# Nanobody replacements against an Hpt domain-containing protein

The target is an Hpt domain-containing protein from a Campylobacteraceae bacterium.

Target sequence: MKIDIESLAAKLGFENEEVAMLLEMFLETAHASMQALKVAIEMDDFDAIREHAHSIKGSAANLTLEPLYLAAKTLEEAAKAQQAIDYMQHYAQLEALISEISVPEVI

Starting nanobody, numbered sequentially rather than by an antibody scheme: EVQLVESGGGLVQAGGSLRLSCVASGISFDRPILAWYRQPPGNERDWVATIFGDLTRYADSVKGRFTVSRDNAKNTLYLQMNSLEPEDTATYYCWDFANRIWGQGTLVTVSS

Here is the predicted structure of the unmutated complex.
């Protein structure tokens, strides 16, 4: 999803620099959760899938990142109910949403 | 109702340490973003530290001296303050990004 830092800062009541810091922290946490989520899906570990989807959902909610929140919520609920869905397809949807937030990584 | 209550402030000598607590009621700390701010006498609120999941970030003025942590089971956010300086004198507040609320504050006075 695309982020307008000025709009988000106004919505949250913070300066652009504070929001940029929060987004950097969000991306760092989200990338770690996505790595763990992928492993959990490969292992058919529903409790771990739910746990890592919940983490992404909570982070997205705090920053009002609605498309990401809804995608993570769907995955969390499916894992909690152990539904037979294509978890890797939902993982790919999350990854796509997060990648649109991501600034190219400095190596 | 969501409520944040800070405690642990007091008078301390320069070079000393204090541990502040912020206890939440009416919410769960499963929300990942919490922060400490401080307001020196006669000045505006300044950012001190943010905790986001397991990640932490600090203002340059407190790096290496202050540590933020939390205990989700107790709904408590902590600020460990070491090597305190007179410039750290302020009312310290916790902030919840999800509910956009402040606590009442706890006064820290650092004497030389």
């Amino acid at each position: 999803m695309k982020i307008d830092i000025e709009s988000l800062a106004a919505k949250l009541g913070f300066e652009n620099e504070e929001v940029a810091m929060l987004l950097e922290m969000f991306l760092e946490t989200a990338h770690a959760s996505m790595q763990a989520l992928k492993v959990a899906i490969e292992m058919d570990d529903f409790d771990a899938i739910r746990e890592h989807a919940h983490s992404i959902k909570g982070s997205a909610a705090n920053l009002t990142l609605e498309p990401l929140y809804l995608a993570a919520k769907t995955l969390e609920e499916a894992a909690k109910a152990q539904q037979a869905i294509d978890y890797m397809q939902h993982y790919a949807q999350l990854e796509a949403l997060i990648s649109e937030i991501s600034v190219p990584e400095v190596i | 109702e969501v409520q944040l209550v800070e405690s642990g402030g007091g008078l301390v000598q320069a070079g000393g340490s204090l541990r502040l607590s912020c206890v939440a009621s009416g919410i769960s700390f499963d929300r990942p973003i919490l922060a400490w701010y401080r307001q020196p006498p006669g000045n505006e609120r300044d950012w001190v530290a943010t905790i986001f999941g397991d990640l932490t970030r600090y203002a340059d003025s407190v790096k290496g001296r202050f540590t933020v942590s939390r205990d989700n089971a107790k709904n408590t956010l902590y600020l460990q303050m070491n090597s305190l300086e007179p410039e750290d004198t302020a009312t310290y507040y916790c902030w919840d990004f999800a509910n956009r609320i402040w606590g009442q504050g706890t006064l820290v006075t650092v004497s030389s």

All structures and effects here come from comparing computed models of the complex, not from measurement.

## Round 1: F52→N / R57→K

F52→N / R57→K, both in CDR2, is predicted to impair binding relative to the starting design, which remains the reference. Binder F52 lies against target M25, F26, S59 and L63, while binder R57 forms salt bridges with target E24 and E28 and touches M25. The variant cannot be placed reliably, so its contacts are unknown. A polar amide may suit that largely hydrophobic patch poorly, but the two replacements cannot be judged separately.

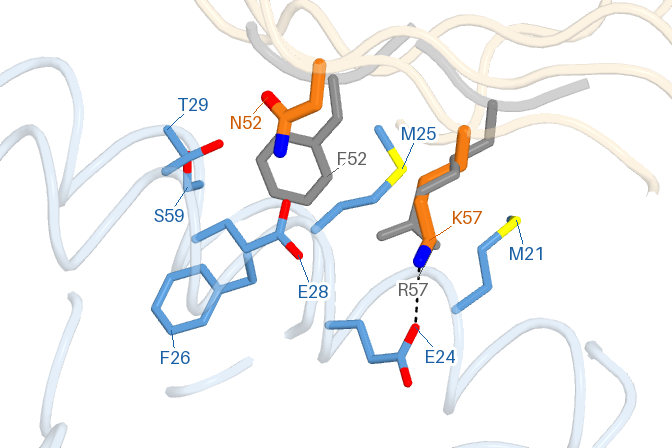
F52→N / R57→K near target E24, M25, F26 and E28, with old side chains gray, new ones orange and target residues blue. Only one of the repeated predictions is pictured each time, with dashes for its possible hydrogen bonds; the text follows the consensus of the predictions, so the two can differ.

## Round 2: P32→I / A98→G

P32→I in CDR1 with A98→G in CDR3 comes out ahead in the prediction. Binder position 32 trades its contact with target N62 for one with target G58. Binder A98 only grazes N62, whereas G98 hydrogen-bonds to it through the backbone. Losing the methyl group may let the loop approach more closely, though either replacement could be responsible for the gain. Both enter the reference.

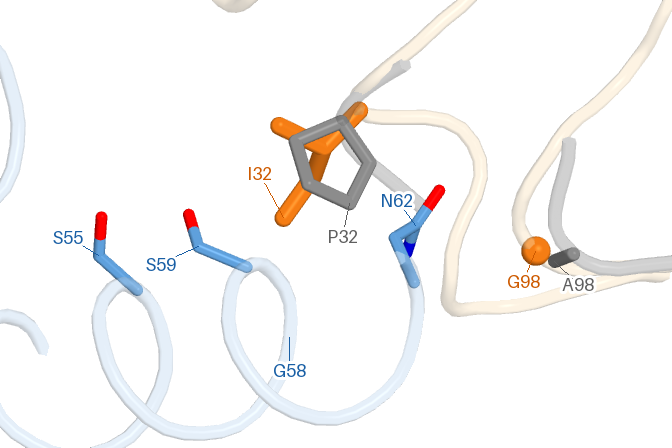
P32→I / A98→G with target S55, G58, S59 and N62.

## Round 3: G53→D

The calculation strongly disfavors G53→D in CDR2, and it is dropped. Binder G53 has no persistent contact with the target, and the aspartate variant has no dependable placement, so contacts do not explain the loss. The loop may need glycine's backbone freedom, or there may be no room for a charged side chain.

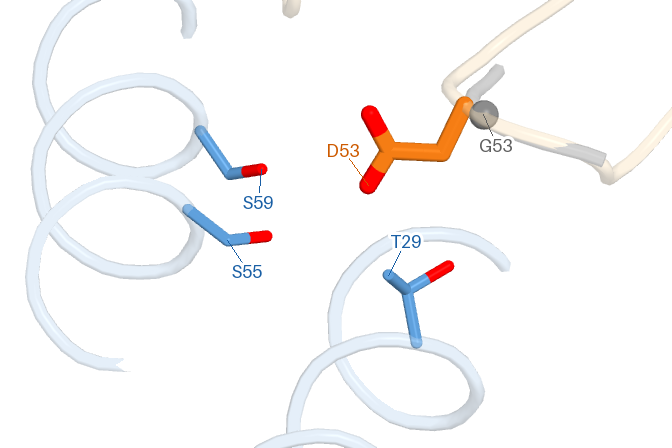
G53→D near target T29, S55 and S59.

## Round 4: T50→V

T50→V in CDR2 is predicted to improve binding. Binder T50 touches target M25, and valine keeps that contact while also reaching target M21. The two side chains have nearly the same shape, but valine carries a methyl in place of the hydroxyl, which probably suits a surface made of methionines better. V50 joins the reference.

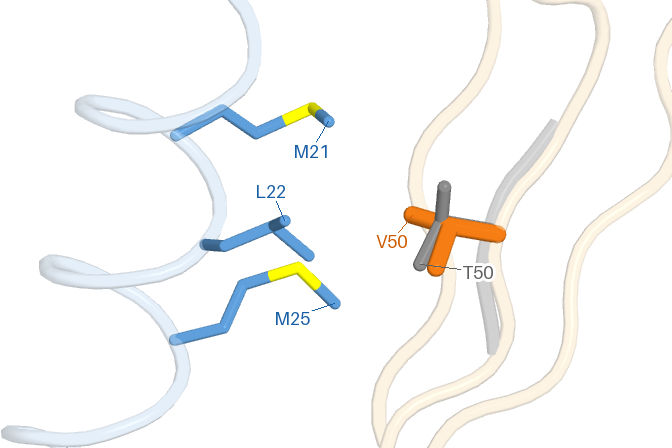
T50→V beside target M21, L22 and M25.

## Round 5: G98→L / R100→E

G98→L / R100→E, both in CDR3, falls far behind in the prediction and is not kept. Binder L98 rests against target N62 without glycine's backbone hydrogen bond, and neighboring F97 loses its contact with N62. Binder R100 hydrogen-bonds to the backbone of target K11 and L12, whereas E100 only brushes K11, L12 and T64. Glutamate cannot donate hydrogen bonds to backbone carbonyls as arginine can, but added bulk at 98 is an equally plausible cause.

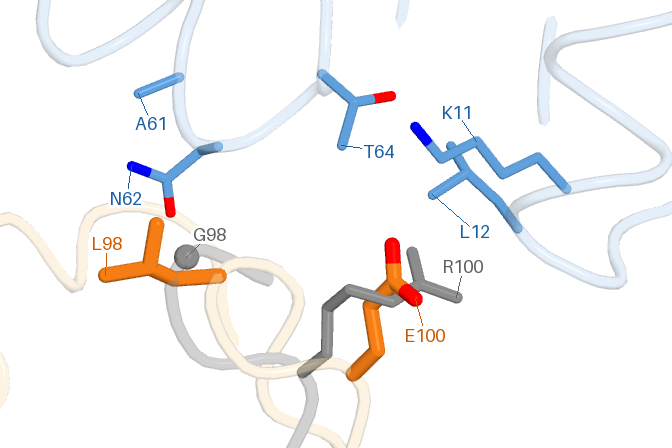
G98→L / R100→E with target K11, L12, N62 and T64.

## Round 6: I32→N

I32→N in CDR1 is favored by the calculation and becomes part of the reference. Isoleucine's contact with target G58 gives way to a hydrogen bond between binder N32 and target N62. Elsewhere, binder R100 gains a hydrogen bond to the backbone of target A61, and binder F52 loses touch with target L63. An amide is a natural partner for another amide, so polar pairing with N62 likely contributes, perhaps along with a small shift of the whole interface.

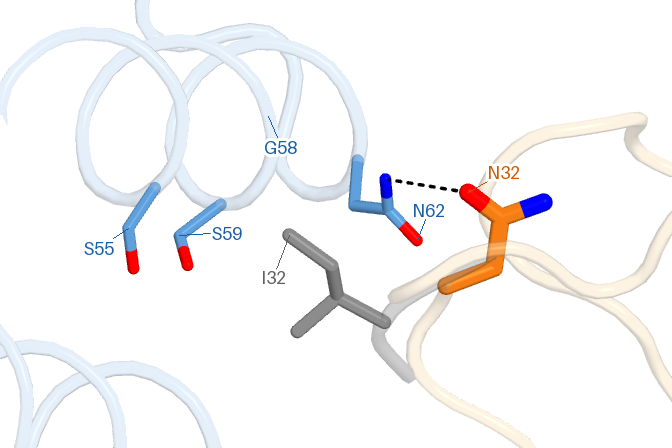
I32→N with target G58, S59 and N62.

## Round 7: F52→L / G98→N

F52→L in CDR2 with G98→N in CDR3 is predicted to be very harmful, so the reference stands. Binder F52 covers target M25, F26, T29 and S59, of which leucine retains only M25. Binder N98 hardly reaches target N62, and the backbone hydrogen bond from this position disappears. Binder I33 also loses its backbone bond to N62 and its contact with target L63, while framework Y37 leaves target F14. The loosening is widespread, and this round alone cannot assign it to either replacement.

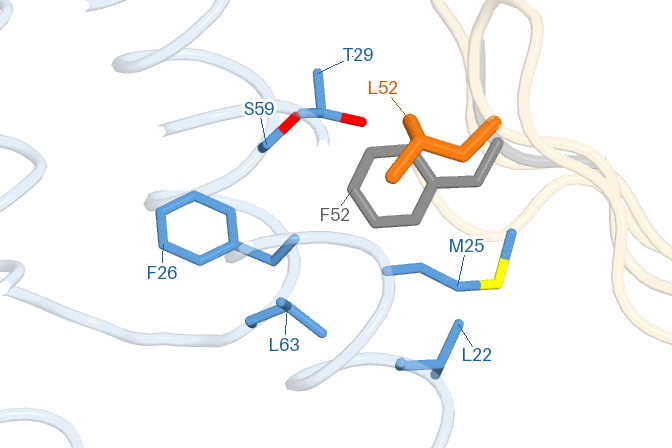
The F52→L replacement with target M25, F26, T29 and S59.

## Round 8: V50→E / R100→D

V50→E in CDR2 with R100→D in CDR3 is heavily disfavored by the calculation and is discarded. The variant finds no trustworthy binding arrangement. In the reference, binder V50 sits against target M21 and M25, an unpromising place to bury a charge, and binder R100 bonds to the backbone of target A61. Both new side chains are acidic and the target is already rich in glutamate, so repulsion may add to the loss.

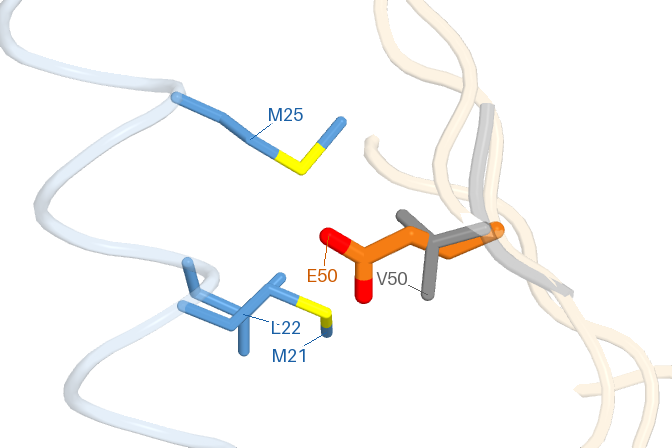
V50→E beside target M21, L22 and M25, with the variant overlaid on the earlier design's pose.

## Round 9: F52→L

On its own, F52→L is predicted to be harmless, though no improvement, and the reference keeps F52. Leucine holds on to target M25 and T29 while giving up F26 and S59. A smaller hydrophobic side chain therefore seems sufficient here. This points to G98→N, alone or in combination, as the source of the large loss in round 7.

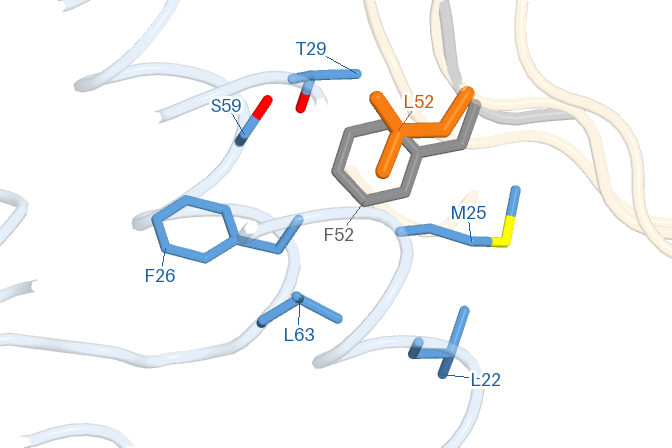
F52→L with target M25, F26, T29 and S59.

## Round 10: F97→Y

F97→Y in CDR3 comes out about level in the prediction and is not adopted. Tyrosine touches target F14, L22 and N62 just as phenylalanine does, and binder W102 gains a contact with F14. The ring appears to do the work, with the added hydroxyl accommodated at no clear cost or benefit.

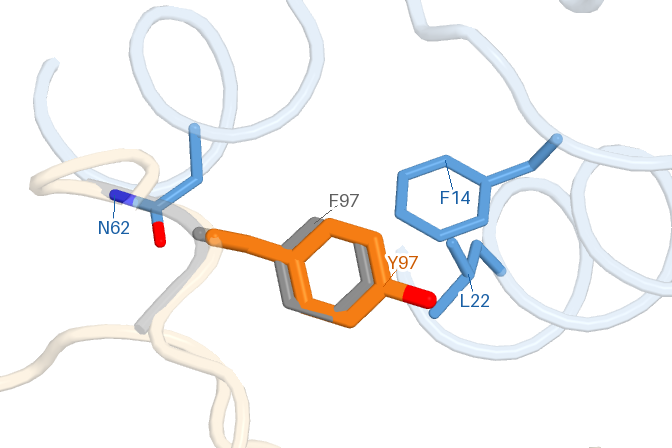
F97→Y with target F14, L22 and N62.

## Round 11: G98→S

G98→S is predicted to impair binding, and glycine stays. Serine still hydrogen-bonds to target N62, but the backbone bonds to N62 from binder positions 98 and 33 are gone. Binder Y37 loses target F14 and binder F52 loses target T29, while binder I33 and R100 pick up target L22 and L12, respectively. Even a small side chain seems to disturb the fit around N62, and a substitute hydrogen bond does not make up for it.

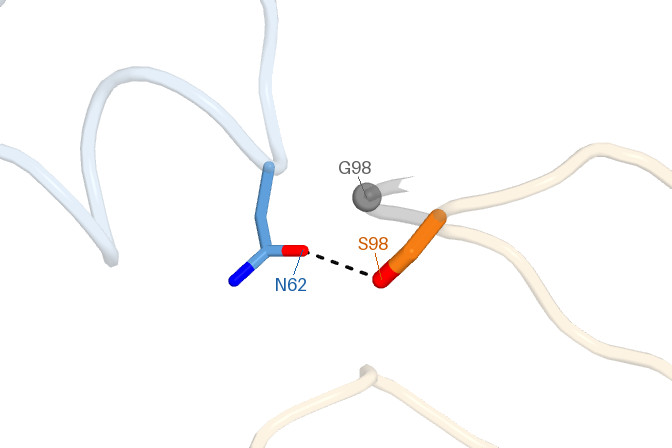
G98→S beside target N62.

## Round 12: D30→N

The calculation is indifferent to D30→N in CDR1, so the reference retains D30. Neither side chain makes lasting contact with the target. Removing the charge presumably matters little because the position lies outside the working interface.

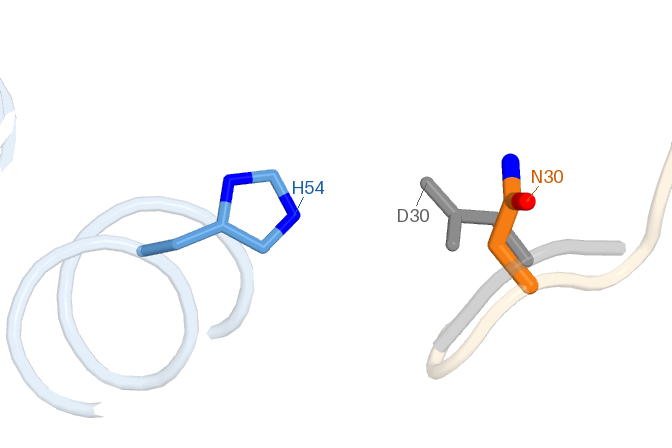
D30→N with target H54.

## Round 13: L55→Y / G98→A

L55→Y in CDR2 with G98→A in CDR3 comes out far behind in the prediction and is set aside. The variant has no well-defined position on the target. In the reference, binder L55 lies across target M25, E28 and T29, and binder G98 makes its backbone bond to target N62. Both sites gain bulk, with 98 returning to its starting alanine, and their shares of the loss cannot be separated here.

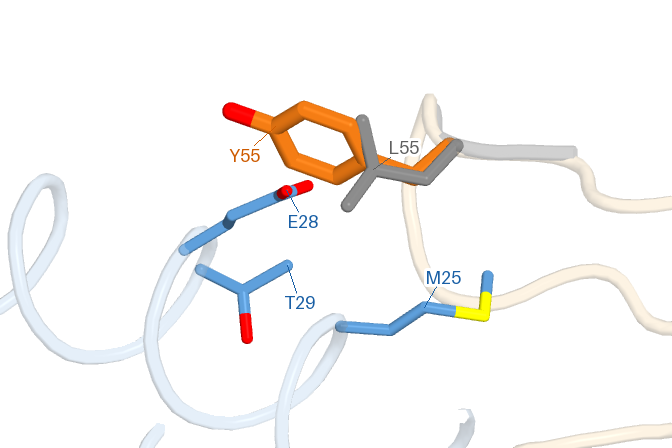
The L55→Y replacement with target M25, E28 and T29.

## Round 14: F97→N

F97→N is disfavored by the calculation, and F97 remains. Asparagine still touches target F14 and adds a hydrogen bond to the backbone of target N62, but it no longer reaches target L22. Binder I33 takes up contact with L22, while binder Y37, F52 and R100 lose their links to target F14, T29 and A61, respectively. Since tyrosine is tolerated, a large ring bridging F14 and L22 is probably worth more than the new polar bond.

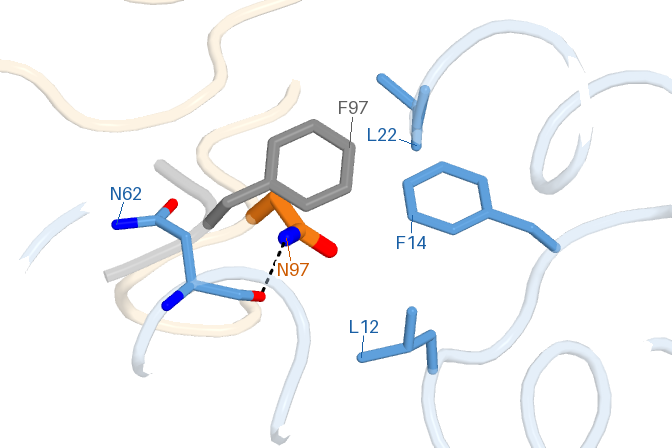
F97→N with target L12, F14, L22 and N62.

## Round 15: F52→M

F52→M leaves predicted binding essentially unchanged and is not carried forward. Methionine preserves the contacts with target M25, F26 and T29 and exchanges S59 for L22. Together with the leucine result, this suggests that binder position 52 needs hydrophobic bulk more than an aromatic ring.

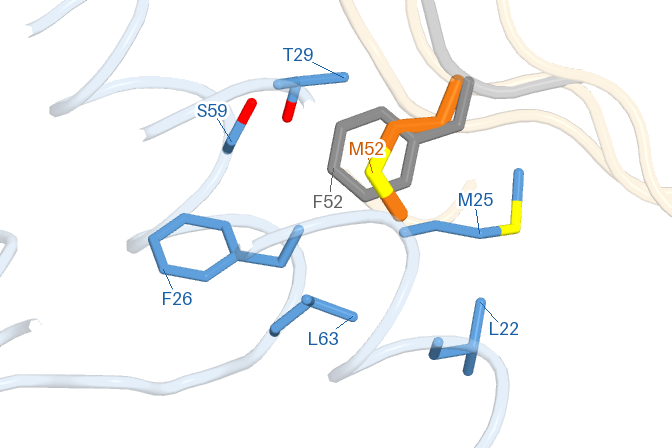
F52→M with target L22, M25, F26, T29 and S59.

## Round 16: G98→K

G98→K is predicted to impair binding severely, leaving the reference as it is. Lysine makes only glancing contact with target N62 in place of glycine's backbone hydrogen bond, and binder R100 loses its bond to the backbone of target A61. As with the other side chains tried at 98, the likely problem is that CDR3 cannot settle as closely against N62.

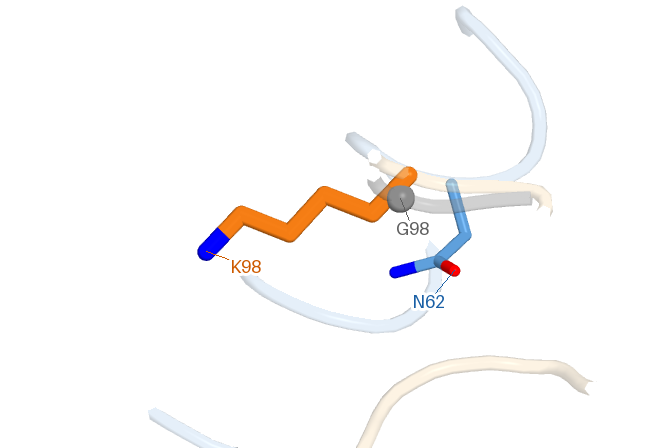
G98→K beside target N62.

## Round 17: L55→Y

Taken alone, L55→Y is predicted to be very harmful and is rejected. Tyrosine still meets target E28 and T29 but loses M25. The rigid ring may be unable to tuck against the methionine as branched leucine does. This replacement could by itself account for the loss in round 13, which therefore says little about alanine at 98.

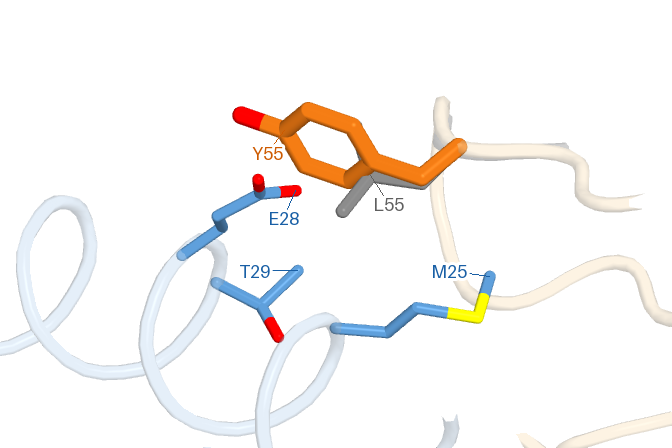
L55→Y with target M25, E28 and T29.

## Round 18: L55→R

L55→R comes out behind in the prediction, so leucine stays. Arginine forms a salt bridge with target E28 and a hydrogen bond with target T29, yet, like tyrosine, it gives up M25. Exposed polar interactions compete with water, and these apparently do not repay the lost hydrophobic contact, although the penalty is milder than for tyrosine.

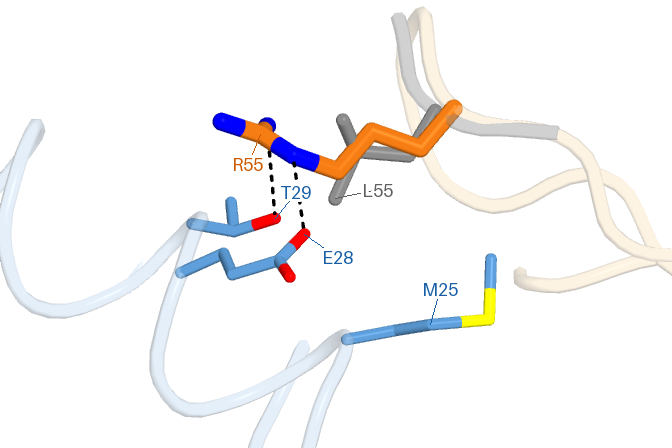
L55→R with target M25, E28 and T29.

## Round 19: R100→N

The calculation strongly disfavors R100→N, and arginine is retained. Binder R100 hydrogen-bonds to the backbone of target A61, while the asparagine variant cannot be positioned with confidence. Arginine's reach, its positive charge or both may be needed. That would also fit the losses with glutamate and aspartate here, though each of those came with a second replacement.

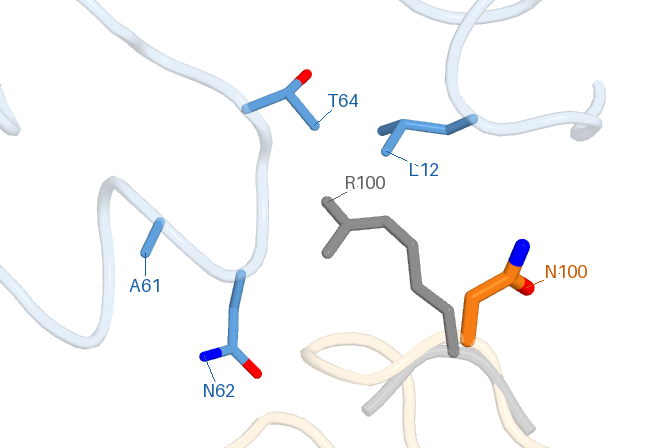
R100→N near target L12, A61, N62 and T64, with the variant overlaid on the earlier design's pose.

## The resulting design

The best design is the reference established in round 6, which differs from the start by P32→N / T50→V / A98→G. It comes out far ahead of the start in the prediction, and its modelled interface is moderately confident.

Final nanobody: EVQLVESGGGLVQAGGSLRLSCVASGISFDRNILAWYRQPPGNERDWVAVIFGDLTRYADSVKGRFTVSRDNAKNTLYLQMNSLEPEDTATYYCWDFGNRIWGQGTLVTVSS

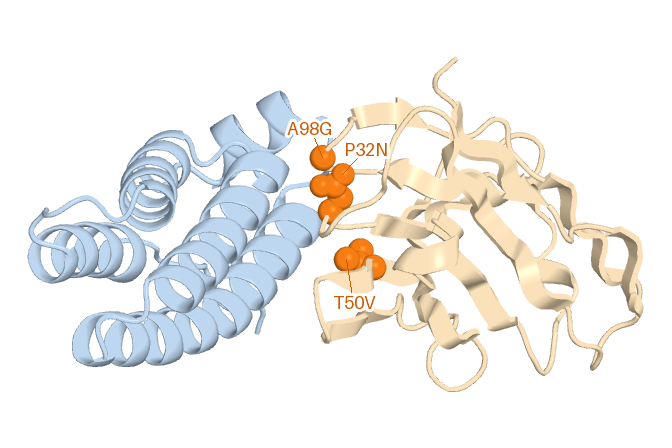
The whole final complex, with the target pale blue, the binder pale orange and the side chains that differ from the start as orange spheres.

## What this target wants from a binder

The predictions favor hydrophobic cover for the target helix bearing M21, L22, M25 and F26. Binder position 50 does better with valine than threonine, 52 accepts phenylalanine, leucine or methionine, and 55 does best with leucine, which keeps contact with target M25. Binder W47 and R57 also lie along this helix. Target F14 is met by binder Y37, W95 and an aromatic ring at 97, where phenylalanine and tyrosine fare alike.

Around target N62, the calculations favor close polar contacts: asparagine at binder position 32, backbone hydrogen bonds from binder I33 and G98, and arginine at 100 reaching the backbone of target A61.

They argue against adding a side chain at binder position 98, placing aspartate at 53, putting tyrosine or arginine at 55, and shortening R100 to asparagine. Acidic residues at 50 and 100 and asparagine at 52 also look unfavorable, though they appear only in paired replacements. At 55 and 97, new hydrogen bonds or salt bridges are not predicted to compensate for lost hydrophobic contact.